# Fitting a nanobody to a YgiT-type zinc finger protein

The starting design is a 117-residue nanobody that meets its target, a YgiT-type zinc finger protein from Paenibacillus, mainly through CDR2 and the neighboring framework. Every structure here is a model, and every effect on binding is a computational judgment of the modelled interface, not a measurement.

Target sequence: MQKQCHCGETMTVQLRTVIYEKKIEIGHVPVYCCSGCSASVVYPDVKNDLTELIAGLHPPSSDKLKISFEDVNELAYLIKKASDKEHWNEPLQQIIDDRINELLDMLLLAQSLQDGRWAEQVRNKLRQISSYSQSVNFT

Starting nanobody: QVQLVESGGGLVQAGGSLRLSCAASGITFSDYVMAWYRQDPGKQRALVARIELEGFAIYDDSVKGRFTISRDNAKNTVHLQMNSLKPEDTAVYYCNAYDPDTKEHYWGQGTQVTVSS

Structure prediction before any mutation:
Amino acid sequence: MQKQCHCGETMTVQLRTVIYEKKIEIGHVPVYCCSGCSASVVYPDVKNDLTELIAGLHPPSSDKLKISFEDVNELAYLIKKASDKEHWNEPLQQIIDDRINELLDMLLLAQSLQDGRWAEQVRNKLRQISSYSQSVNFT
Amino acid sequence: QVQLVESGGGLVQAGGSLRLSCAASGITFSDYVMAWYRQDPGKQRALVARIELEGFAIYDDSVKGRFTISRDNAKNTVHLQMNSLKPEDTAVYYCNAYDPDTKEHYWGQGTQVTVSS
């Protein structure tokens, strides 16, 4: 996803590693970078997901923990997928559509197993990815 | 008037360490996102490490595990501990302060880091 910088230039997104309290390593965090003024931005929706992720963790104080951000954030998932060699030439909308279909399949499975927690996690992912989709009318 | 003054650069052998420091004045330091950038000749500055107000430290993949950004709000300083240095780390390093409310960036003059093989 592209965003516009305060300076008027287009920002590009890159995946970065985030360290919290020197122990928790969170990989594949989207960071927007401006080609014009070199600014870097972590947008509020990503920052909110980072904060929620950390709040849900209670690791022992001596352990290091590595987390893949794409497991909890669909922007990170999509950027990682789009950067994959196997999907090098796929249009971004196709990657989004395929992911929505995967998530809908997961939702049906979670519902069939009566796993309410998993179903709610998948619904949250569907809500998140819908913000990146093109306008699509459903009747 | 905002001022950022870098120090701690220099010449070091590959495998060695340096600690960069940046002293800030003219700002309410605890309100700013602090970062280190590097610049290679003829290229734009690139993010090396950034520490968010919430305490998240963001690293370029080429330096994770080797570099550590930290800040001391009591002393208005930000640091970059650079371990296991490689010749590819040779660059001018710049301190950056970013105000998330105004979207303004402030820059230091830069400090040269040179890593010999």

Residues are numbered sequentially along each chain, without an antibody numbering scheme.

In CDR2, Phe56 rests against the target's Val18, Tyr20, Leu50 and Ile54, while Glu52 and Glu54 form salt bridges with the target's Lys47. The backbones of the binder's Ala57 and Tyr59 hydrogen-bond to the target's Ile19 and Thr17. Framework residues Tyr37, Gln44 and Arg45 meet the target between Ser35 and Ser40, and CDR3 touches its His6 and Ala39.

Each candidate makes one or more swaps in the baseline, the best design up to that point, and is compared with it.

## The CDR2 tip and the base of CDR3

The candidate G55Y/F56T/A57T comes out far behind in the prediction. It has no reliable modelled position on the target, so only the old contacts can guide us. The binder's Gly55 only grazes the target's Ile19 and Tyr20, Phe56 covers the hydrophobic patch, and Ala57 pairs with Ile19 through its backbone. Losing the ring is a plausible cause, but the three swaps cannot be separated here.

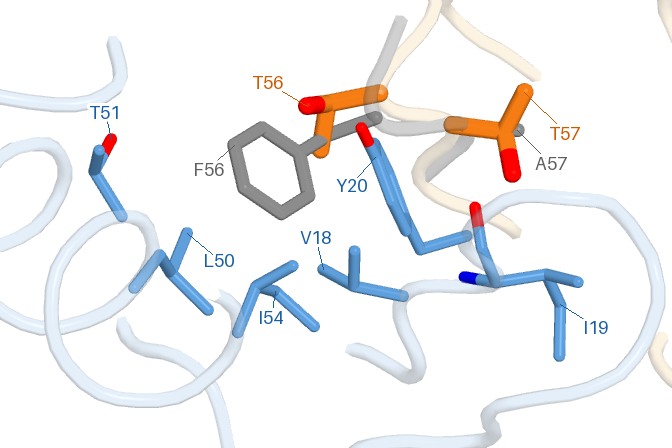
F56T and A57T laid onto the baseline pose near the target's Val18, Ile19, Tyr20 and Leu50, with old side chains gray, new ones orange and target residues blue. The close-ups each come from a single predicted structure, whose polar contacts are dashed; only those that persist from model to model count as bonds in the text.

With Y98E, in CDR3, predicted affinity increases greatly. Tyr98 only brushes the target's Val41, and the glutamate makes no lasting target contact, but the whole binder shifts. Its Tyr37 gives up hydrogen bonds to the target's Ser38 and Ser40 and leans on His6. Its Leu47 gains a backbone hydrogen bond with the target's Cys37 and rests against Ser38. The benefit therefore seems indirect, perhaps because removing the bulky ring lets the framework settle differently. Y98E joins the baseline.

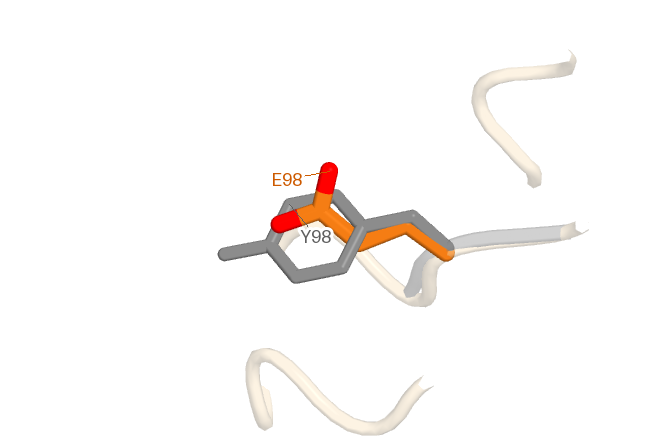
Y98E, with the old binder laid onto the new pose and no target residue close enough to draw.

## The CDR2 face and the target's strands and helix

F56R is predicted to bind far worse. In the baseline, Phe56 lies among the target's Val18, Tyr20, Ile26, Leu50 and Ile54; with arginine, the model finds no convincing placement. A charged group is costly to bury among such nonpolar side chains, which probably accounts for the loss.

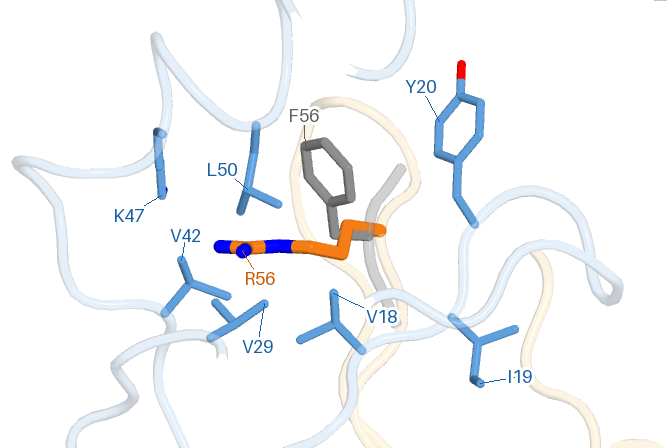
F56R laid onto the baseline pose, near the target's Val18, Tyr20, Lys47 and Leu50.

Next is R50E, which underperforms badly in silico. The binder's Arg50 hydrogen-bonds to the backbone of the target's Ser40 and lies against Val41, whereas the glutamate version has no dependable pose. Glutamate is shorter, cannot donate that hydrogen bond and adds negative charge near the binder's own Glu52. Any of these could contribute.

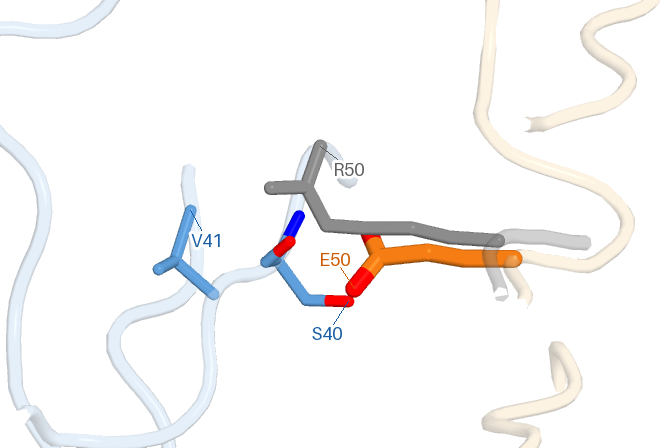
R50E beside the target's Ser40 and Val41.

E52K is computed to be strongly unfavorable. The binder's Glu52 forms a salt bridge with the target's Lys47, touches Val42 and hydrogen-bonds to its backbone. The lysine version cannot be placed with confidence, but the likely problem is simple: one positive charge would face another where there had been an attractive pair.

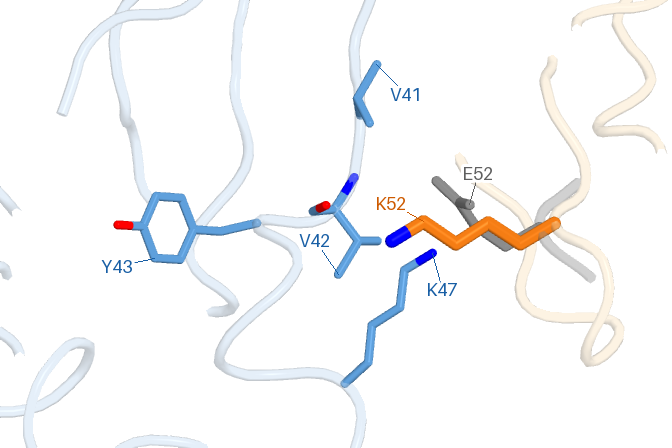
E52K laid onto the baseline pose, near the target's Val41, Val42, Tyr43 and Lys47.

For F56T on its own, predicted affinity decreases sharply, and the binder's position becomes uncertain. Threonine is uncharged, but it is small and partly polar, and it probably cannot span the patch from the target's Val18 to Ile54 as phenylalanine does. Together with F56R, this points to a need for broad hydrophobic surface. It also suggests that F56T could have been enough to sink the first candidate.

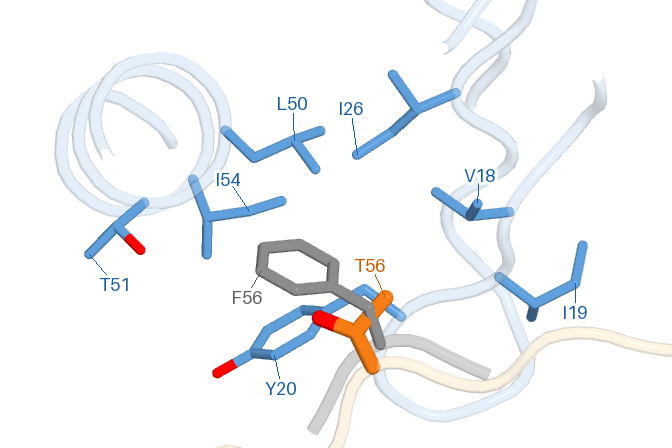
F56T laid onto the baseline pose, among the target's Val18, Tyr20, Ile26, Leu50 and Ile54.

The combination G55E/F56Y/I58D lands far behind in the prediction, again without a trustworthy pose. Besides replacing glycine and adding a hydroxyl to the ring, it removes the binder's Ile58, which nestles against the target's Val18, Val31, Ser40, Val41 and Val42. Aspartate looks poorly suited to that valine-rich surface. Still, no single swap can be blamed, and tyrosine at 56 remains untested alone.

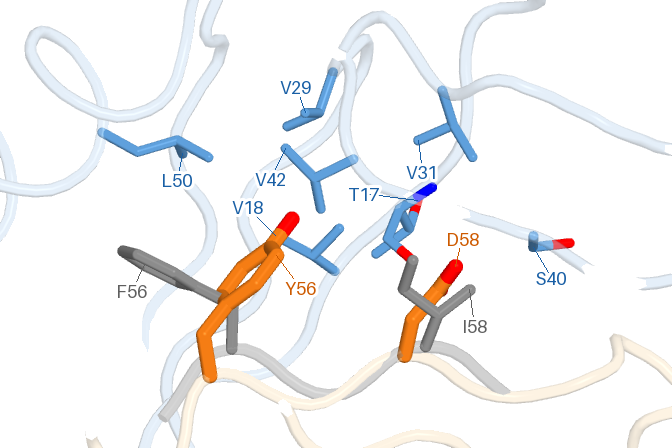
F56Y and I58D laid onto the baseline pose, near the target's Val18, Val31, Val42 and Leu50.

## Around the rim of the interface

K103E, in CDR3, outperforms the baseline in silico. The binder's Lys103 sits close to the target's Lys3, a pairing of like charges, and Glu103 forms a salt bridge with it instead. Turning repulsion into attraction is the natural explanation. The swap is carried forward alongside Y98E.

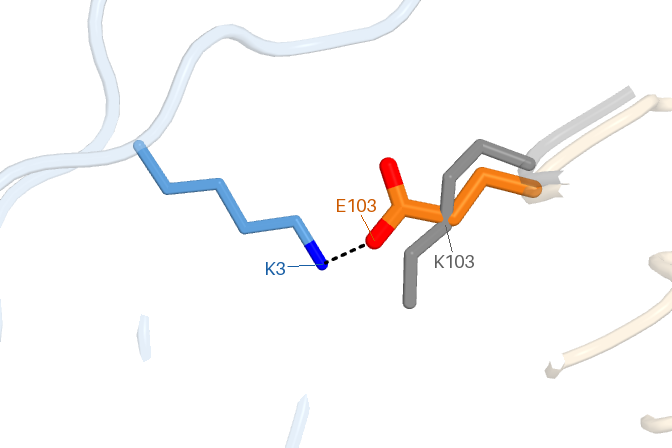
K103E next to the target's Lys3.

Y59R, in CDR2, is predicted to bind worse. Like tyrosine, arginine touches the target's Ile19 and makes a backbone hydrogen bond to Arg16, and it adds hydrogen bonds to Thr17 and a salt bridge with Glu25. Elsewhere, the binder's Ile58 gains contact with Arg16 and Val42, but its Gln44, Glu52 and Phe56 lose touch with the target's Cys37, Val42 and Ile26, respectively. The contacts do not clearly explain the result, though exposed polar bonds may be poor compensation for lost packing.

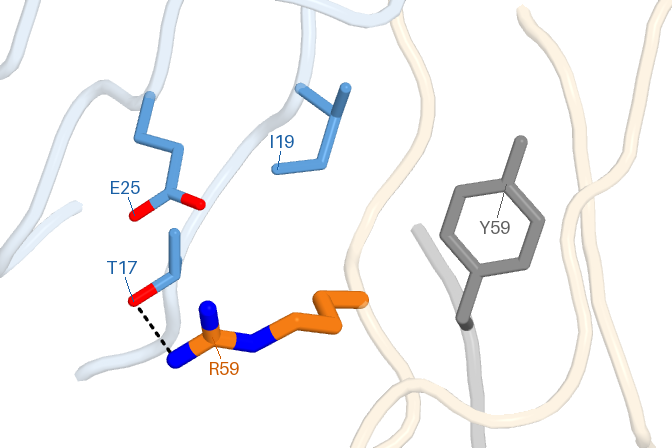
Y59R with the target's Thr17, Ile19 and Glu25.

Shortening a CDR2 acid with E54D is computed to be unfavorable. In this baseline, the binder's Glu54 only skims the target's Tyr20, Lys47 and Thr51, while Asp54 makes a salt bridge with Lys47. The binder's Gln44 also gains contact with the target's Gly36, and Glu52 loses contact with Val42. These changes offer no clear reason for the drop, and a new salt bridge evidently does not guarantee a better prediction.

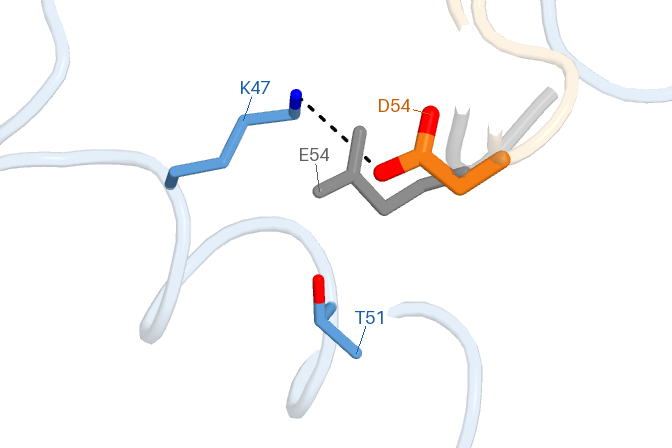
E54D near the target's Lys47 and Thr51.

## CDR2 and its neighbors

With V33A/E52D/A57I, predicted affinity increases. Position 33, in CDR1, has no stable target contact before or after. Asp52 keeps the salt bridge with the target's Lys47, though it no longer touches Val42. Ile57 keeps the backbone pairing with the target's Ile19 and adds side-chain contact with it. Meanwhile, the binder's Arg50 loses its hydrogen bond to Ser40, and Phe56 loses contact with Ile26. This candidate alone cannot tell us which swap helps, and all three enter the baseline.

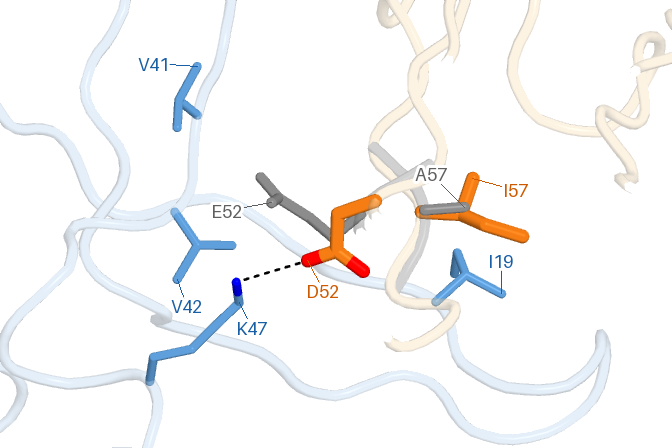
A57I and E52D with the target's Ile19, Val41, Val42 and Lys47.

R50F comes out far behind in the prediction. The baseline's Arg50 lies against the target's Val41, but the variant docks differently, with Phe50 against the target's Leu104 and Leu107. Since the Ser40 hydrogen bond is already absent from this baseline, that bond cannot be the whole reason arginine suits the position. Its length, flexibility or positive charge may support the pose in a way that neither glutamate nor phenylalanine does.

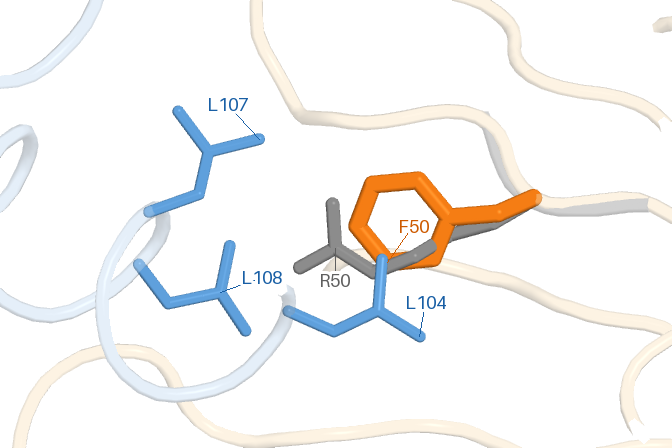
R50F, with the old binder laid onto the new pose, near the target's Leu104, Leu107 and Leu108.

D52L/I58L/E103R underperforms by a wide margin in silico and leaves the pose unresolved. It removes the acids that pair with the target's Lys47 and Lys3, puts a positive charge back at 103, and reshapes the side chain lying on the target's Val18, Val31 and Ser40. The charge changes fit the earlier results at 52 and 103, but the effect of I58L alone is unknown.

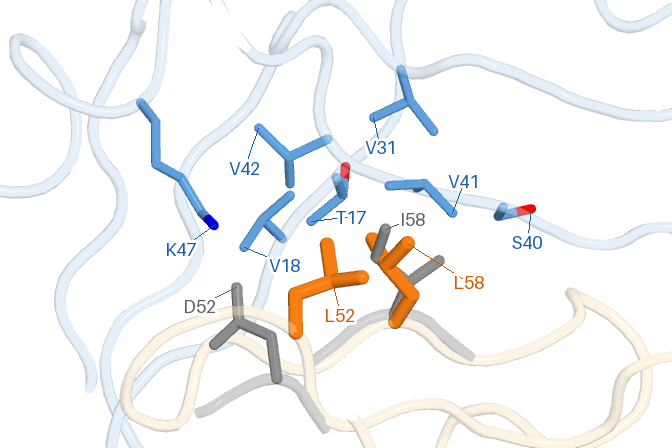
I58L and D52L laid onto the baseline pose, near the target's Val18, Val31, Ser40 and Lys47.

For E54F/G55A/H105N, predicted affinity decreases. By now the baseline's Glu54 forms a salt bridge with the target's Lys47. Phe54 only grazes Tyr20, and the binder's Asp52 loses its own bridge to Lys47 too. Ala55 skims the target's Ile19 and Tyr20 as glycine does, and Asn105 touches His6 as histidine does. Leaving Lys47 without these partners is the most visible cost, although the other swaps may contribute.

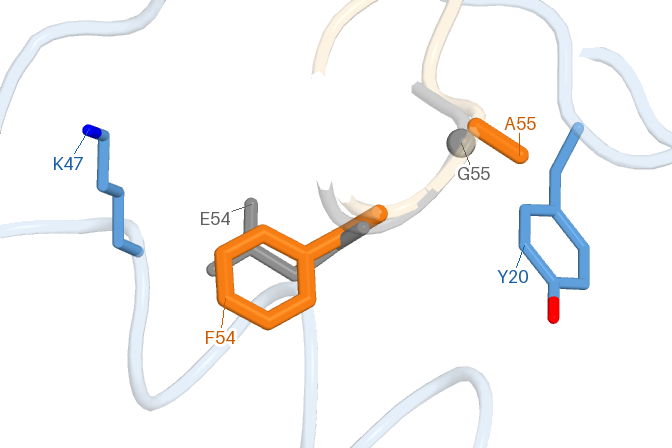
E54F and G55A near the target's Tyr20 and Lys47.

The reversal I57A leaves predicted affinity about the same. Alanine keeps the backbone hydrogen bond with the target's Ile19 but gives up the side-chain contact, while the binder's Phe56 and Ile58 pick up contacts with the target's Ile26 and Val41. The larger side chain seems dispensable, so the earlier three-swap gain probably owes more to V33A, E52D or both. The baseline keeps Ile57.

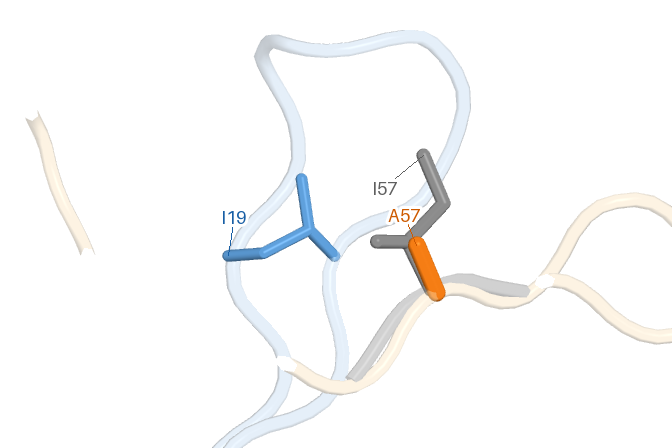
I57A beside the target's Ile19.

## The whole interface

The best design is the starting nanobody with V33A/E52D/A57I/Y98E/K103E. It is predicted to bind far better than the start, and its interface is modelled with confidence.

Final nanobody: QVQLVESGGGLVQAGGSLRLSCAASGITFSDYAMAWYRQDPGKQRALVARIDLEGFIIYDDSVKGRFTISRDNAKNTVHLQMNSLKPEDTAVYYCNAEDPDTEEHYWGQGTQVTVSS

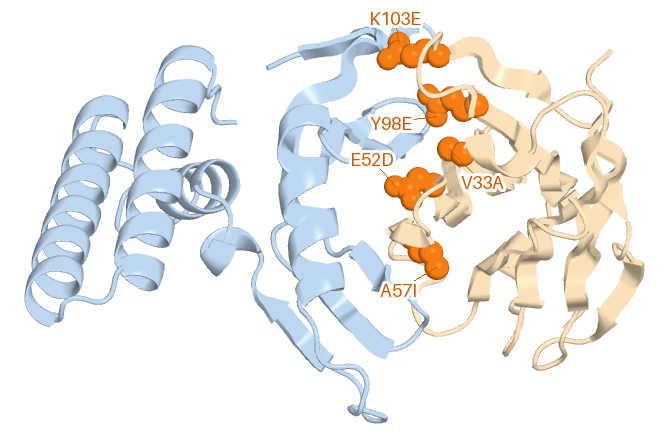
The final complex, with the target pale blue, the binder pale orange and side chains that differ from the start as orange spheres.

The predictions favor a hydrophobic center in CDR2: phenylalanine at 56 for the patch around the target's Val18, Tyr20, Leu50 and Ile54, and probably isoleucine at 58, which was only replaced in combinations. Position 57 pairs with the target's Ile19 through its backbone and accepts alanine or isoleucine.

Around that center, they favor acids facing the target's lysines: aspartate or glutamate at 52 and glutamate at 54 for Lys47, and glutamate at 103 for Lys3. Arginine is preferred at 50, tyrosine over arginine at 59, and glutamate over tyrosine at 98. In the resulting pose, the binder's Gln44 and Leu47 hold the target's Gly36 to Ser40 stretch, while Asp61 pairs with its Arg16 and His105 touches its His6.

The predictions argue against small polar or charged side chains at 56, glutamate or phenylalanine at 50, positive charges opposite the target's lysines, and counting on an extra salt bridge without checking what the rest of the interface gives up.